Antibody Fv design against a Pediococcus bacteriocin immunity protein

The target was a bacteriocin immunity protein from Pediococcus, possibly a single domain of it.

Target sequence: MGEFTMNEKYQQLSELIGKAFFEPEFKSDPKIQNTITTAATQLHNHEDYTKIAVELSLGITNLYLTQHKVATILKTIYDFVADDADATKLDLQTRRNLGILSGYVRSPLNSDKIW

Starting Fv: VH: EVQLVQSGAEVKKPGASVKVSCKASGYNVINSLMYWVRQAPGQGLEWIGEIFFANSKKNFNEKFKSRATLTVDTSTSTAYLELSSLRSEDTAVYYCARNLSLAYWGQGTLVTVSS VL: DIQMTQSPSSLSASVGDRVTITCKASQNIDQGVAWFQQKPGKAPKGLIRSASSLQSGVPSRFSGSGSGTDFTLTISSLQPEDFATYYCQQNYETPWTFGQGTKVEIK

Structure prediction before any mutation:
Amino acid sequence: MGEFTMNEKYQQLSELIGKAFFEPEFKSDPKIQNTITTAATQLHNHEDYTKIAVELSLGITNLYLTQHKVATILKTIYDFVADDADATKLDLQTRRNLGILSGYVRSPLNSDKIW
Amino acid sequence: EVQLVQSGAEVKKPGASVKVSCKASGYNVINSLMYWVRQAPGQGLEWIGEIFFANSKKNFNEKFKSRATLTVDTSTSTAYLELSSLRSEDTAVYYCARNLSLAYWGQGTLVTVSS
Amino acid sequence: DIQMTQSPSSLSASVGDRVTITCKASQNIDQGVAWFQQKPGKAPKGLIRSASSLQSGVPSRFSGSGSGTDFTLTISSLQPEDFATYYCQQNYETPWTFGQGTKVEIK
């Protein structure tokens, strides 16, 4: 799994994302739908691979930690991108946006208001 | 490249606590989960729980939830398992592992609990 | 909790033999099975993920199959280095649970 070129990684991830659309969990879970659809759109728009990997890693991790289960295809996607999901390689604006995209885990309505 | 290096063997008395460390290298830990699994002598493997480095969010096997503490130190890329109120049945090799498919494992830490 | 039952508990085979190990889940887990090899004193090593996907660096003589409740690990031509204990693991739903193991001994 680990020696793909960036173009090969992009193509392989696109294939995995495509398979996820056919999973029963995709049809039944809006959070899975959002995670997969967002990644598909980013891939279609040729967005930066590292950014996509970080967002997928965060999204799948949050689903797993809240649901205590994870569909096999999401597990495969996570394992494919996990080594590439290095947020420190992203520019400051992108990292700031990922904080917003991660649901701003410090919601102004409750717990972690200062983040 | 990915390495998980654990702390050395421990001998404890019943009622004591033990803290096992797992230092990760070869990847960025921030967007990753660290899993803890144990194996009693001559027995199978048992999942203890996991922790997400980025925000310290945790899941536990209910069997261990009241006695296990999982922490991370992102500055040293190190995860910790602390197990309290030790009993003889807690004698086991304790492993850290990474990825949803448990693709990367530490070398294990033998914890012996004896009077 | 999802129970994983392996069979056999142990087996003896000769180099070159085809070895089959089975694992049965207590409920439908789709393809949420991984297979691990463990040698004495070592951490487990991943072989198969998602029931049939070979991990990187694992020899092609290893294969996995199954979906639902019945899963199989096959070694098509047993080699001396394949002497080990093999575990299945369900990763469909927490708590993650493992089979009790199958010890493969070389005659």
């Amino acid at each position: 799994m680990g020696e793909f070129t960036m173009n090969e990684k992009y193509q392989q991830l696109s294939e995995l994302i495509g398979k996820a659309f056919f999973e029963p969990e995709f049809k039944s879970d809006p959070k899975i739908q959002n995670t997969i659809t967002t990644a598909a759109t980013q891939l279609h728009n040729h967005e930066d691979y590292t950014k996509i990997a970080v967002e997928l890693s965060l999204g799948i991790t949050n689903l797993y930690l809240t649901q205590h289960k994870v569909a096999t295809i999401l597990k495969t996607i996570y394992d494919f991108v996990a080594d590439d999901a290095d947020a420190t390689k992203l520019d400051l604006q992108t990292r700031r946006n990922l904080g917003i995209l991660s649901g701003y885990v410090r919601s102004p309505l409750n717990s972690d208001k200062i983040w | 490249e990915v390495q998980l290096v654990q702390s050395g063997a421990e001998v404890k008395k019943p009622g004591a606590s033990v803290k096992v460390s797992c230092k990760a290298s070869g990847y960025n830990v921030i967007n990753s989960l660290m899993y803890w699994v144990r194996q009693a002598p001559g027995q199978g493997l048992e999942w203890i729980g996991e922790i997400f480095f980025a925000n310290s969010k945790k899941n536990f096997n209910e069997k261990f939830k009241s006695r296990a503490t999982l922490t991370v130190d992102t500055s040293t890329s190190t995860a910790y398992l602390e197990l309290s109120s030790l009993r003889s049945e807690d004698t086991a090799v304790y492993y850290c592992a990474r990825n949803l498919s448990l693709a990367y494992w530490g070398q294990g830490t033998l914890v012996t609990v004896s009077s | 909790d999802i129970q994983m039952t392996q069979s056999p508990s142990s087996l003896s085979a000769s180099v070159g033999d085809r070895v089959t190990i089975t694992c049965k889940a207590s409920q439908n887990i789709d393809q949420g099975v991984a297979w691990f090899q463990q040698k004495p004193g070592k951490a487990p090593k991943g072989l198969i993920r998602s029931a049939s996907s070979l991990q990187s660096g694992v020899p092609s003589r290893f294969s996995g199959s199954g979906s639902g409740t019945d899963f199989t690990l096959t070694i098509s031509s047993l080699q001396p280095e394949d002497f080990a204990t093999y575990y299945c693991q369900q990763n469909y739903e927490t708590p993650w649970t493992f089979g009790q193991g199958t010890k493969v001994e070389i005659k």

The site spanned helical stretches around target Y64 and K75 and the loop between them. Numbering is sequential along each chain, rather than by an antibody scheme. All structures and binding outcomes here were computed, not measured. Each variant was built on, and compared with, the running best.

Variant 1. Heavy-chain L33I and L100F came first. L33 had rested against target T61, Y64 and L65, and L100, in CDR-H3, against target Y64 and Y78. The pair was predicted to be strongly affinity-enhancing and became the running best. I33 kept the same partners, while F100 added target I60, V70, K75 and D79, including a backbone hydrogen bond to D79. The larger ring plausibly filled space that leucine left open, though neither replacement was tested alone.

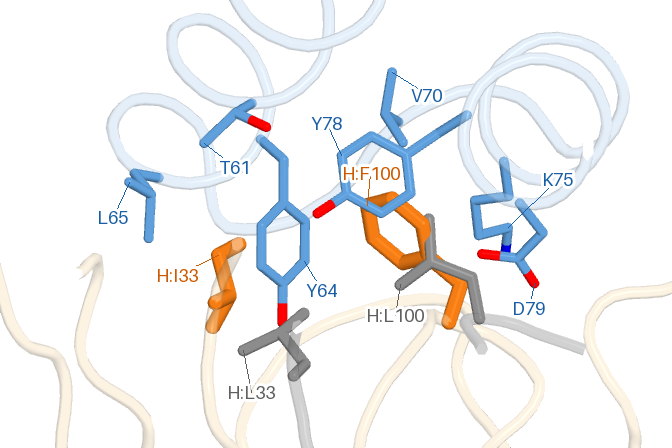
Heavy-chain L100F and L33I near target Y64, L65 and Y78, with old side chains gray, new ones orange and target residues blue. Here and below, any dashes link polar atoms that lie close in one sampled model; the text goes by what most predictions agree on, which may be fewer bonds.

Variant 2. Heavy-chain A54E changed a CDR-H2 residue with no stable contact, and light-chain Y92K replaced a ring lying against target K69. This variant was predicted to bind worse and was dropped. E54 reached target S102, but K92 only brushed target K69, V70 and K75. A positive charge beside two lysines may have been unwelcome.

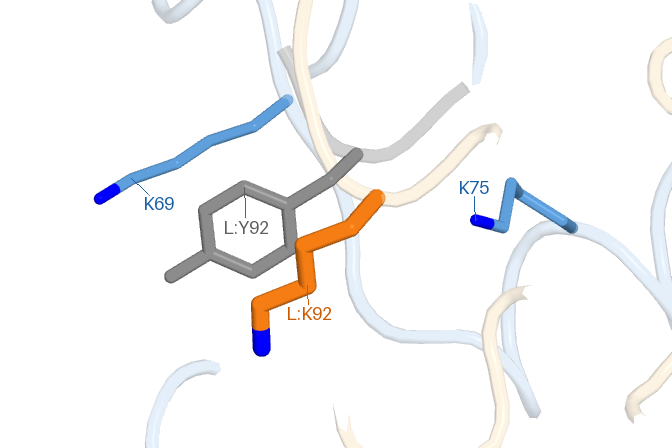
Light-chain Y92K beside target K69 and K75.

Variant 3. Heavy-chain A54L, at the same noncontacting position, came with light-chain Q31E, where glutamine had grazed target T72. The model flagged a possible affinity gain, and this became the running best. L54 met target I100, while E31 still only grazed T72. The added hydrophobic contact was the more visible explanation, although the charge could also have contributed.

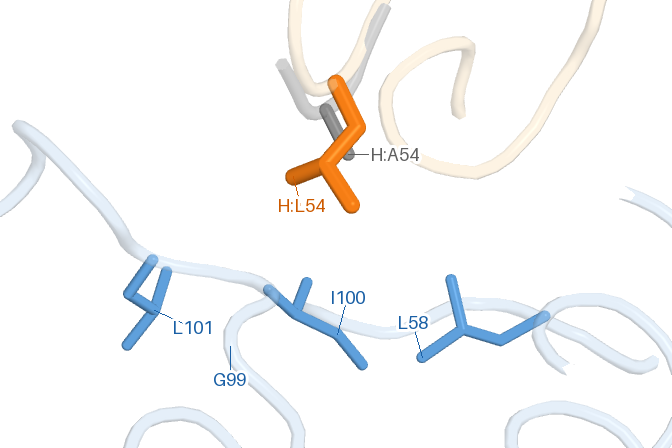
Heavy-chain A54L with target L58 and I100.

Variant 4. Heavy-chain N31D and Y35I were combined. N31, in CDR-H1, had hydrogen-bonded to target S57 and the V54 backbone and touched L58; Y35 had skimmed target Y64. The predicted verdict was strongly unfavorable, and both were discarded. D31 kept L58 and made backbone hydrogen bonds to target S57 and Y78, while I35 had no stable contact. Either charge beside a hydrophobic patch or the loss of a supporting ring could have been responsible.

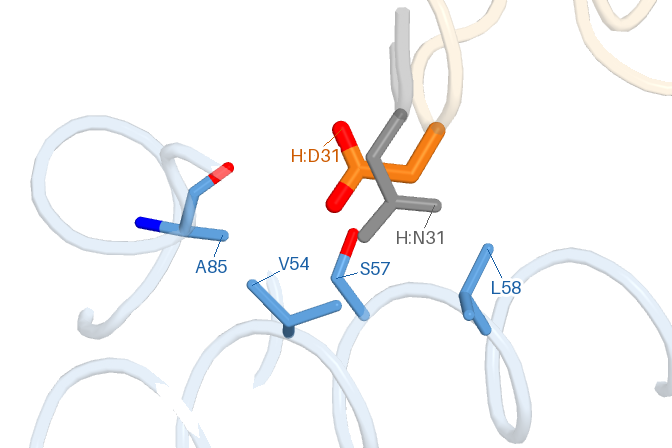
Heavy-chain N31D with target V54, S57 and L58.

Variant 5. Heavy-chain L54I alone altered the leucine touching target I100. The modelled grip loosened greatly, so leucine stayed. I54 met target L58 instead, and heavy-chain I33 lost target T61 and L65. Isoleucine branches closer to the backbone, which may have shifted the loop and disturbed neighboring packing.

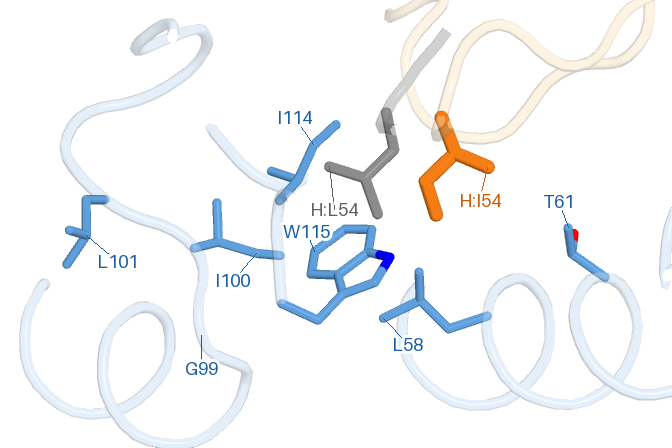
Heavy-chain L54I among target L58, T61 and I100.

Variant 6. Heavy-chain N31L replaced the asparagine that bonded to target V54 and S57 and touched L58. It was predicted to be affinity-enhancing and became the running best. L31 nestled against all three and made a backbone hydrogen bond to target Y78. With valine and leucine lining this patch, nonpolar packing apparently outweighed the asparagine's hydrogen bonds.

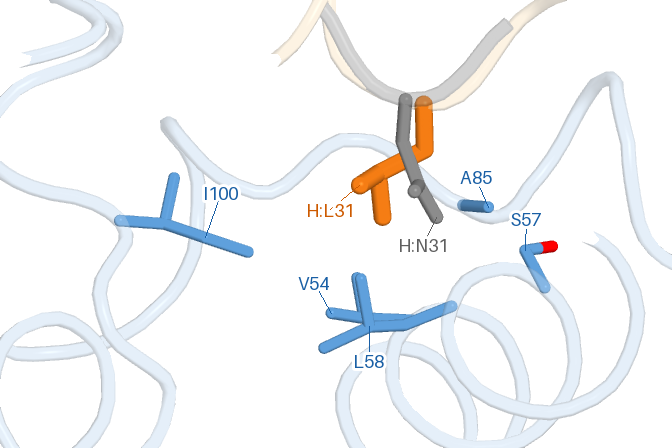
Heavy-chain N31L against target V54, S57 and L58.

Variant 7. Heavy-chain Y27Q and R98D changed two neighbors of target D83: Y27 had brushed it, and R98 had formed a salt bridge with it. The variant was expected to bind far worse and was not kept. Q27 only skimmed target A82 and D83, and D98 had no lasting contact. Swapping an attractive charge for a repulsive one was the likely cost, though it was not isolated.

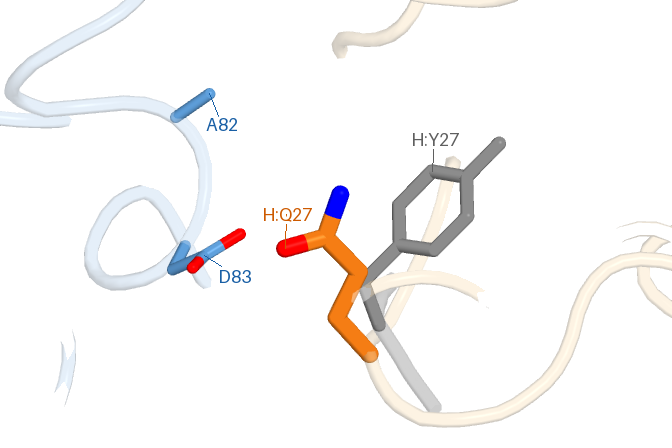
Heavy-chain Y27Q near target A82 and D83.

Variant 8. Heavy-chain N28Q lengthened a CDR-H1 side chain resting on target D86. The prediction flagged little or no affinity change, and the running best stood. Q28 kept D86 and added target T88, suggesting that extra reach along this polar edge was worth little.

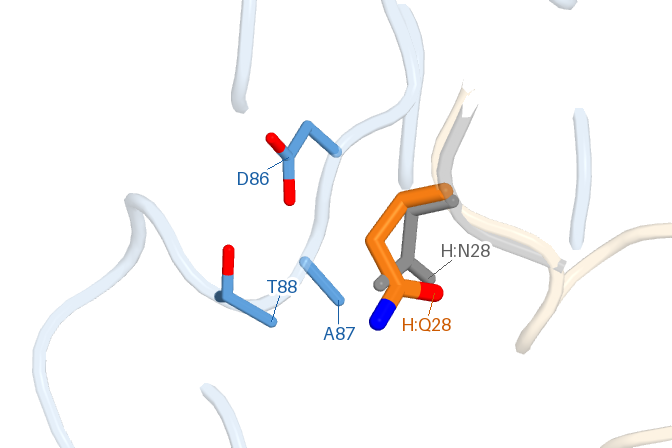
Heavy-chain N28Q beside target D86 and T88.

Variant 9. Heavy-chain L31F was paired with N59D. L31 had packed against target V54, S57 and L58, and N59 had hydrogen-bonded to the target L65 backbone. The computed verdict was unfavorable, and neither was retained. F31 gained target A87 and I100 but lost S57, while D59 bonded to target H68 instead of L65. The ring may have been too bulky, or the lost backbone bond may have mattered.

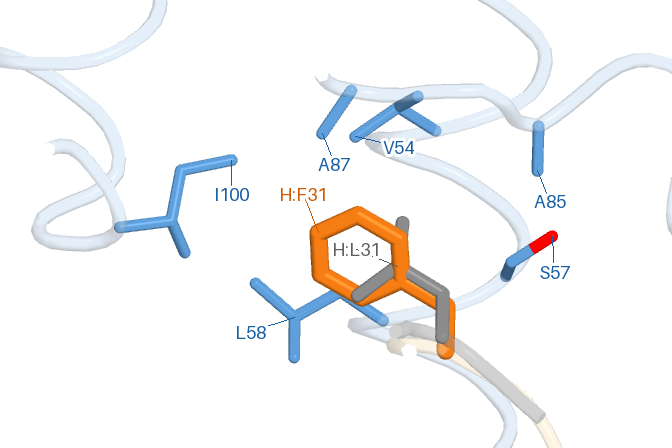
Heavy-chain L31F among target V54, L58, A87 and I100.

Variant 10. Heavy-chain N28G removed the side chain on target D86, and heavy-chain L54F enlarged a residue now only lightly touching target L58 and I100. The predicted grip weakened sharply, and the pair was dropped. F54 packed against both, but G28 made only glancing contacts, and heavy-chain R98 lost its salt bridge to target D83. Added bulk or a more flexible loop might have shifted the fit.

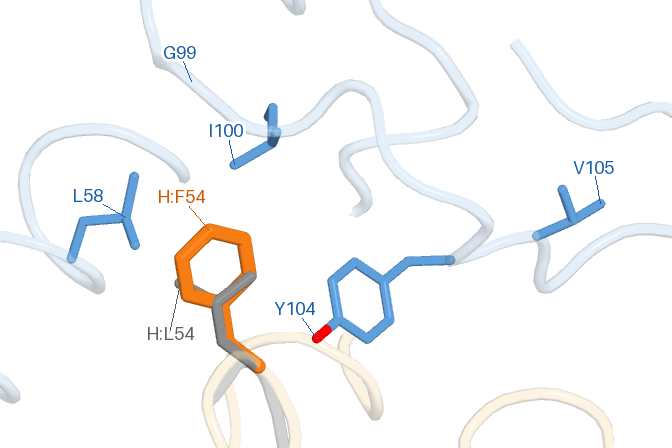
Heavy-chain L54F with target L58 and I100.

Variant 11. Heavy-chain N55T and S101P came next. N55 had no stable contact, whereas S101, in CDR-H3, had hydrogen-bonded to target D79 through backbone and side chain. The pair was predicted to be strongly affinity-lowering and was discarded. T55 stayed out of contact, and P101 scarcely reached D79. Proline has neither a backbone NH nor a hydroxyl to offer a carboxylate, making it the likelier cause.

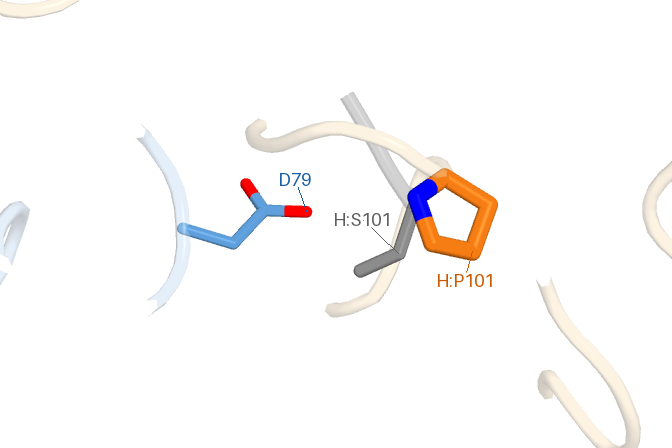
Heavy-chain S101P next to target D79.

Variant 12. Heavy-chain F100L was combined with light-chain T94S. F100 had touched target Y64, V70, K75, Y78 and D79; T94 had touched target Y64 and shared a backbone hydrogen bond with H68. Modelled binding was much worse, so both were rejected. L100 lost V70 and D79, and S94 merely rested on H68. Both smaller side chains probably left gaps, consistent with the ring's apparent value in variant 1.

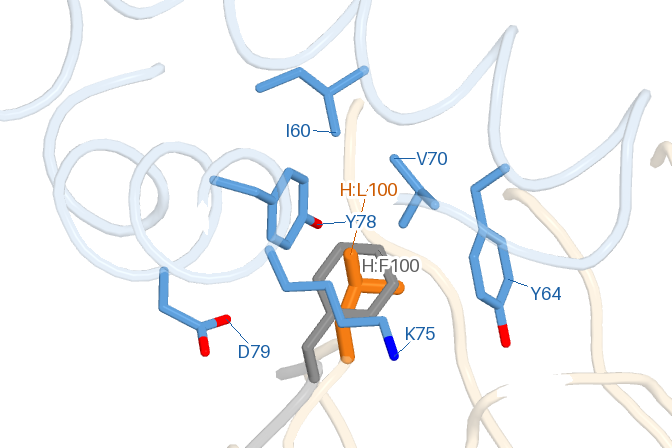
Heavy-chain F100L among target Y64, V70, K75, Y78 and D79.

Variant 13. Heavy-chain F52Y added a hydroxyl to the CDR-H2 ring lying on target T61 and L65. The model flagged essentially unchanged affinity, and phenylalanine stayed. Y52 kept both contacts and hydrogen-bonded to T61. That bond may only have repaid the cost of displacing water.

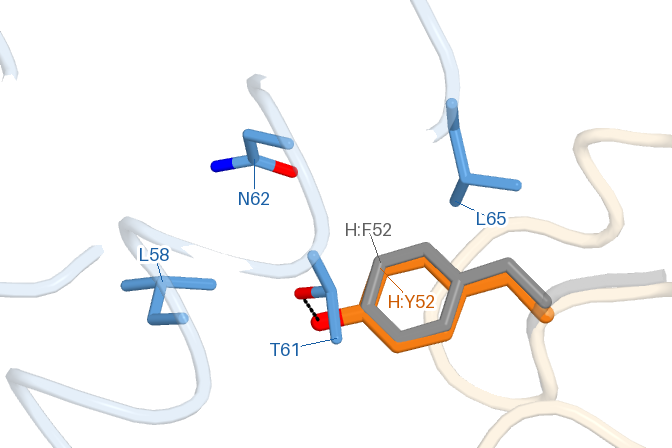
Heavy-chain F52Y with target T61 and L65.

Variant 14. Heavy-chain S101R alone replaced the serine bonded to target D79. The predicted verdict was unfavorable, so serine remained. R101 formed salt bridges with target D79 and D83, but the backbone bond to D79 disappeared, and heavy-chain E50 and N59 lost contacts with target L65. The long side chain probably displaced the Fv enough to outweigh its charge pairing.

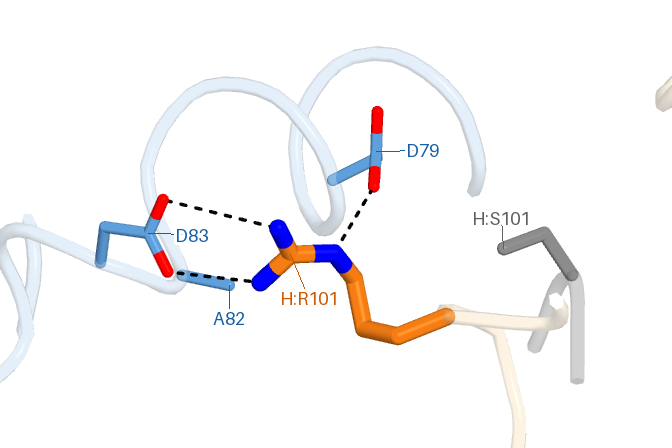
Heavy-chain S101R near target D79, A82 and D83, with the old binder overlaid on the new pose.

Variant 15. Heavy-chain L31N and light-chain E31Q restored two starting residues. L31 had packed on target V54, S57 and L58, and E31 had grazed target T72. The computed grip loosened, and the running best held. N31 regained its hydrogen bonds to V54 and S57 but lacked the backbone bond to target Y78, while Q31 made no stable contact. This agreed with the preference for leucine inferred from variant 6.

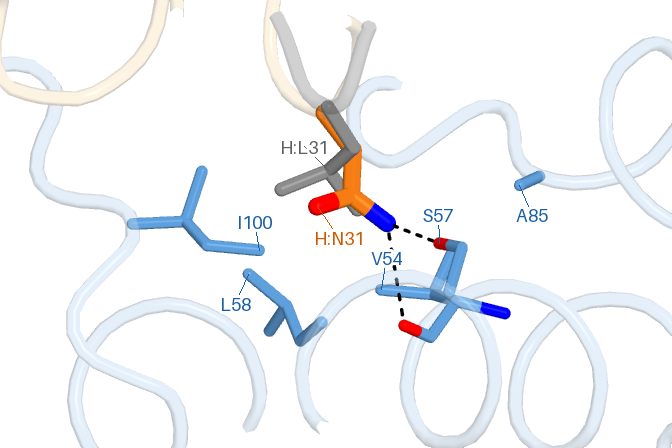
Heavy-chain L31N beside target V54, S57 and L58.

Variant 16. Heavy-chain I30M came with light-chain T94D. I30 had skimmed target T88, I100 and G103, while T94 had engaged target Y64 and the H68 backbone. The pair was predicted to be affinity-lowering and was dropped. M30 remained peripheral, and D94 bonded to H68 but lost Y64. As in variant 12, giving up threonine's packing on that tyrosine may have hurt.

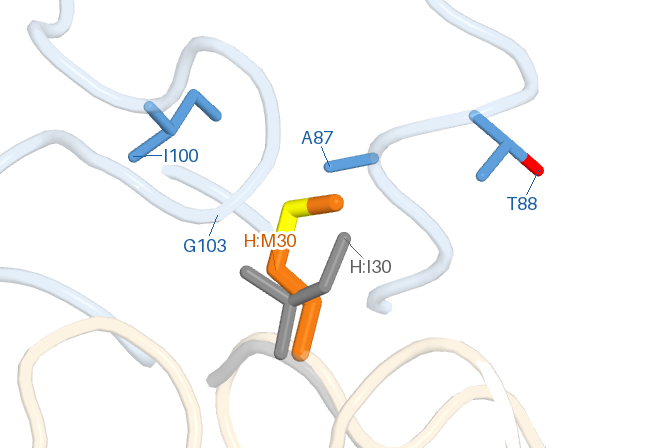
Heavy-chain I30M near target A87, T88, I100 and G103.

Variant 17. Light-chain E31R and N91T were tried together. E31 had brushed target T72, and N91, in CDR-L3, had packed on target K75 and hydrogen-bonded to it through backbone and side chain. The variant was expected to bind far worse and was not kept. R31 had no stable contact, and T91 retained only the backbone bond. A weaker hold on K75, or added positive charge near it, could explain the loss.

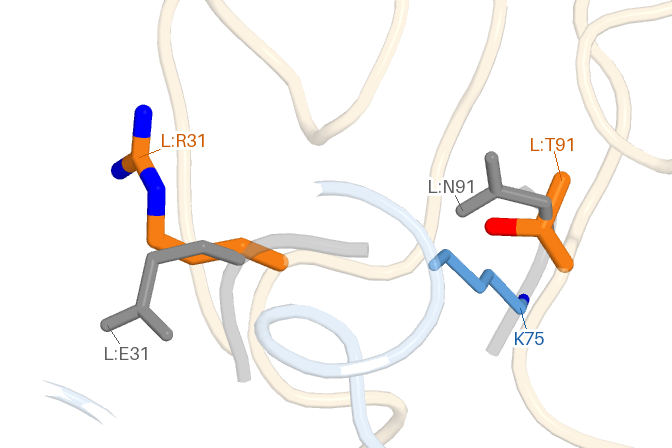
Light-chain N91T and E31R with target K75.

Variant 18. Heavy-chain F52L changed the ring on target T61 and L65, and heavy-chain Y104H changed a residue grazing target D83. The prediction flagged no clear affinity change, leaving the running best in place. L52 kept only L65, and H104 had no stable contact. Both positions appeared fairly tolerant.

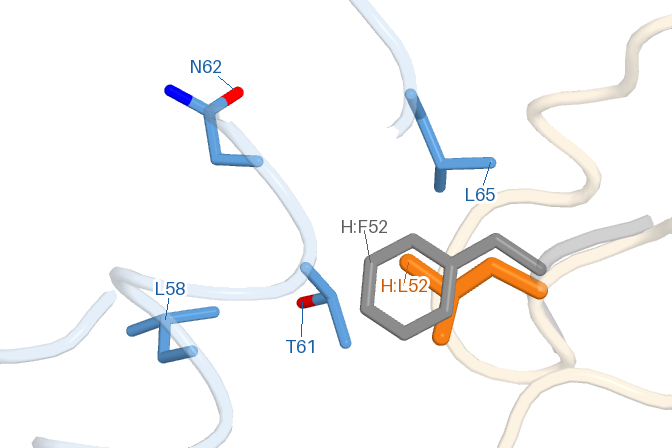
Heavy-chain F52L with target T61 and L65.

The overall best was variant 6, carrying heavy-chain N31L, L33I, A54L and L100F with light-chain Q31E. It was predicted to bind far better than the starting Fv, with a confidently modelled interface.

Final Fv: VH: EVQLVQSGAEVKKPGASVKVSCKASGYNVILSIMYWVRQAPGQGLEWIGEIFFLNSKKNFNEKFKSRATLTVDTSTSTAYLELSSLRSEDTAVYYCARNFSLAYWGQGTLVTVSS VL: DIQMTQSPSSLSASVGDRVTITCKASQNIDEGVAWFQQKPGKAPKGLIRSASSLQSGVPSRFSGSGSGTDFTLTISSLQPEDFATYYCQQNYETPWTFGQGTKVEIK

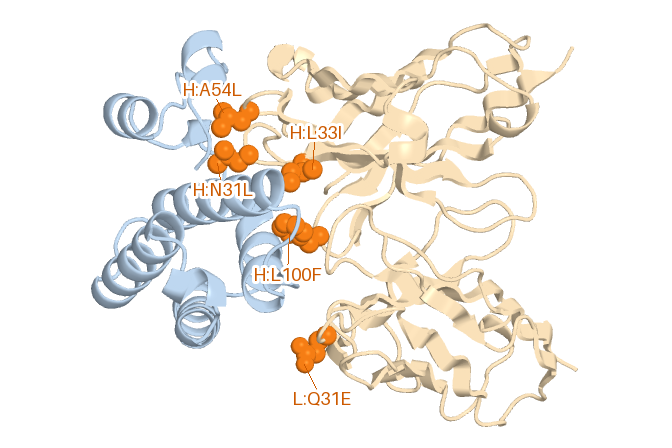
The final complex, with the target pale blue, the binder pale orange and side chains that differ from the start as orange spheres.

The predictions favored closely fitted hydrophobic side chains: heavy-chain F100 among target Y64, V70 and Y78, heavy-chain L31 on target V54 and L58, and leucine, rather than isoleucine, at heavy-chain 54 near target I100. Heavy-chain I33 and light-chain T94 packed on target Y64, which also hydrogen-bonded to heavy-chain E50 and light-chain W96. Heavy-chain 52 tolerated phenylalanine, tyrosine or leucine against target L65.

The favored polar anchors were heavy-chain R98 for target D83, a small hydrogen-bond donor at heavy-chain 101 for target D79, and light-chain N91 for target K75. The predictions argued against bulk at heavy-chain 101 and, less certainly because those replacements came in pairs, against proline there, acid at heavy-chain 98, larger rings at heavy-chain 31 and 54, and positive charge near target K69 and K75. Extra hydrogen bonds or salt bridges offered no predicted benefit where they disturbed the surrounding fit.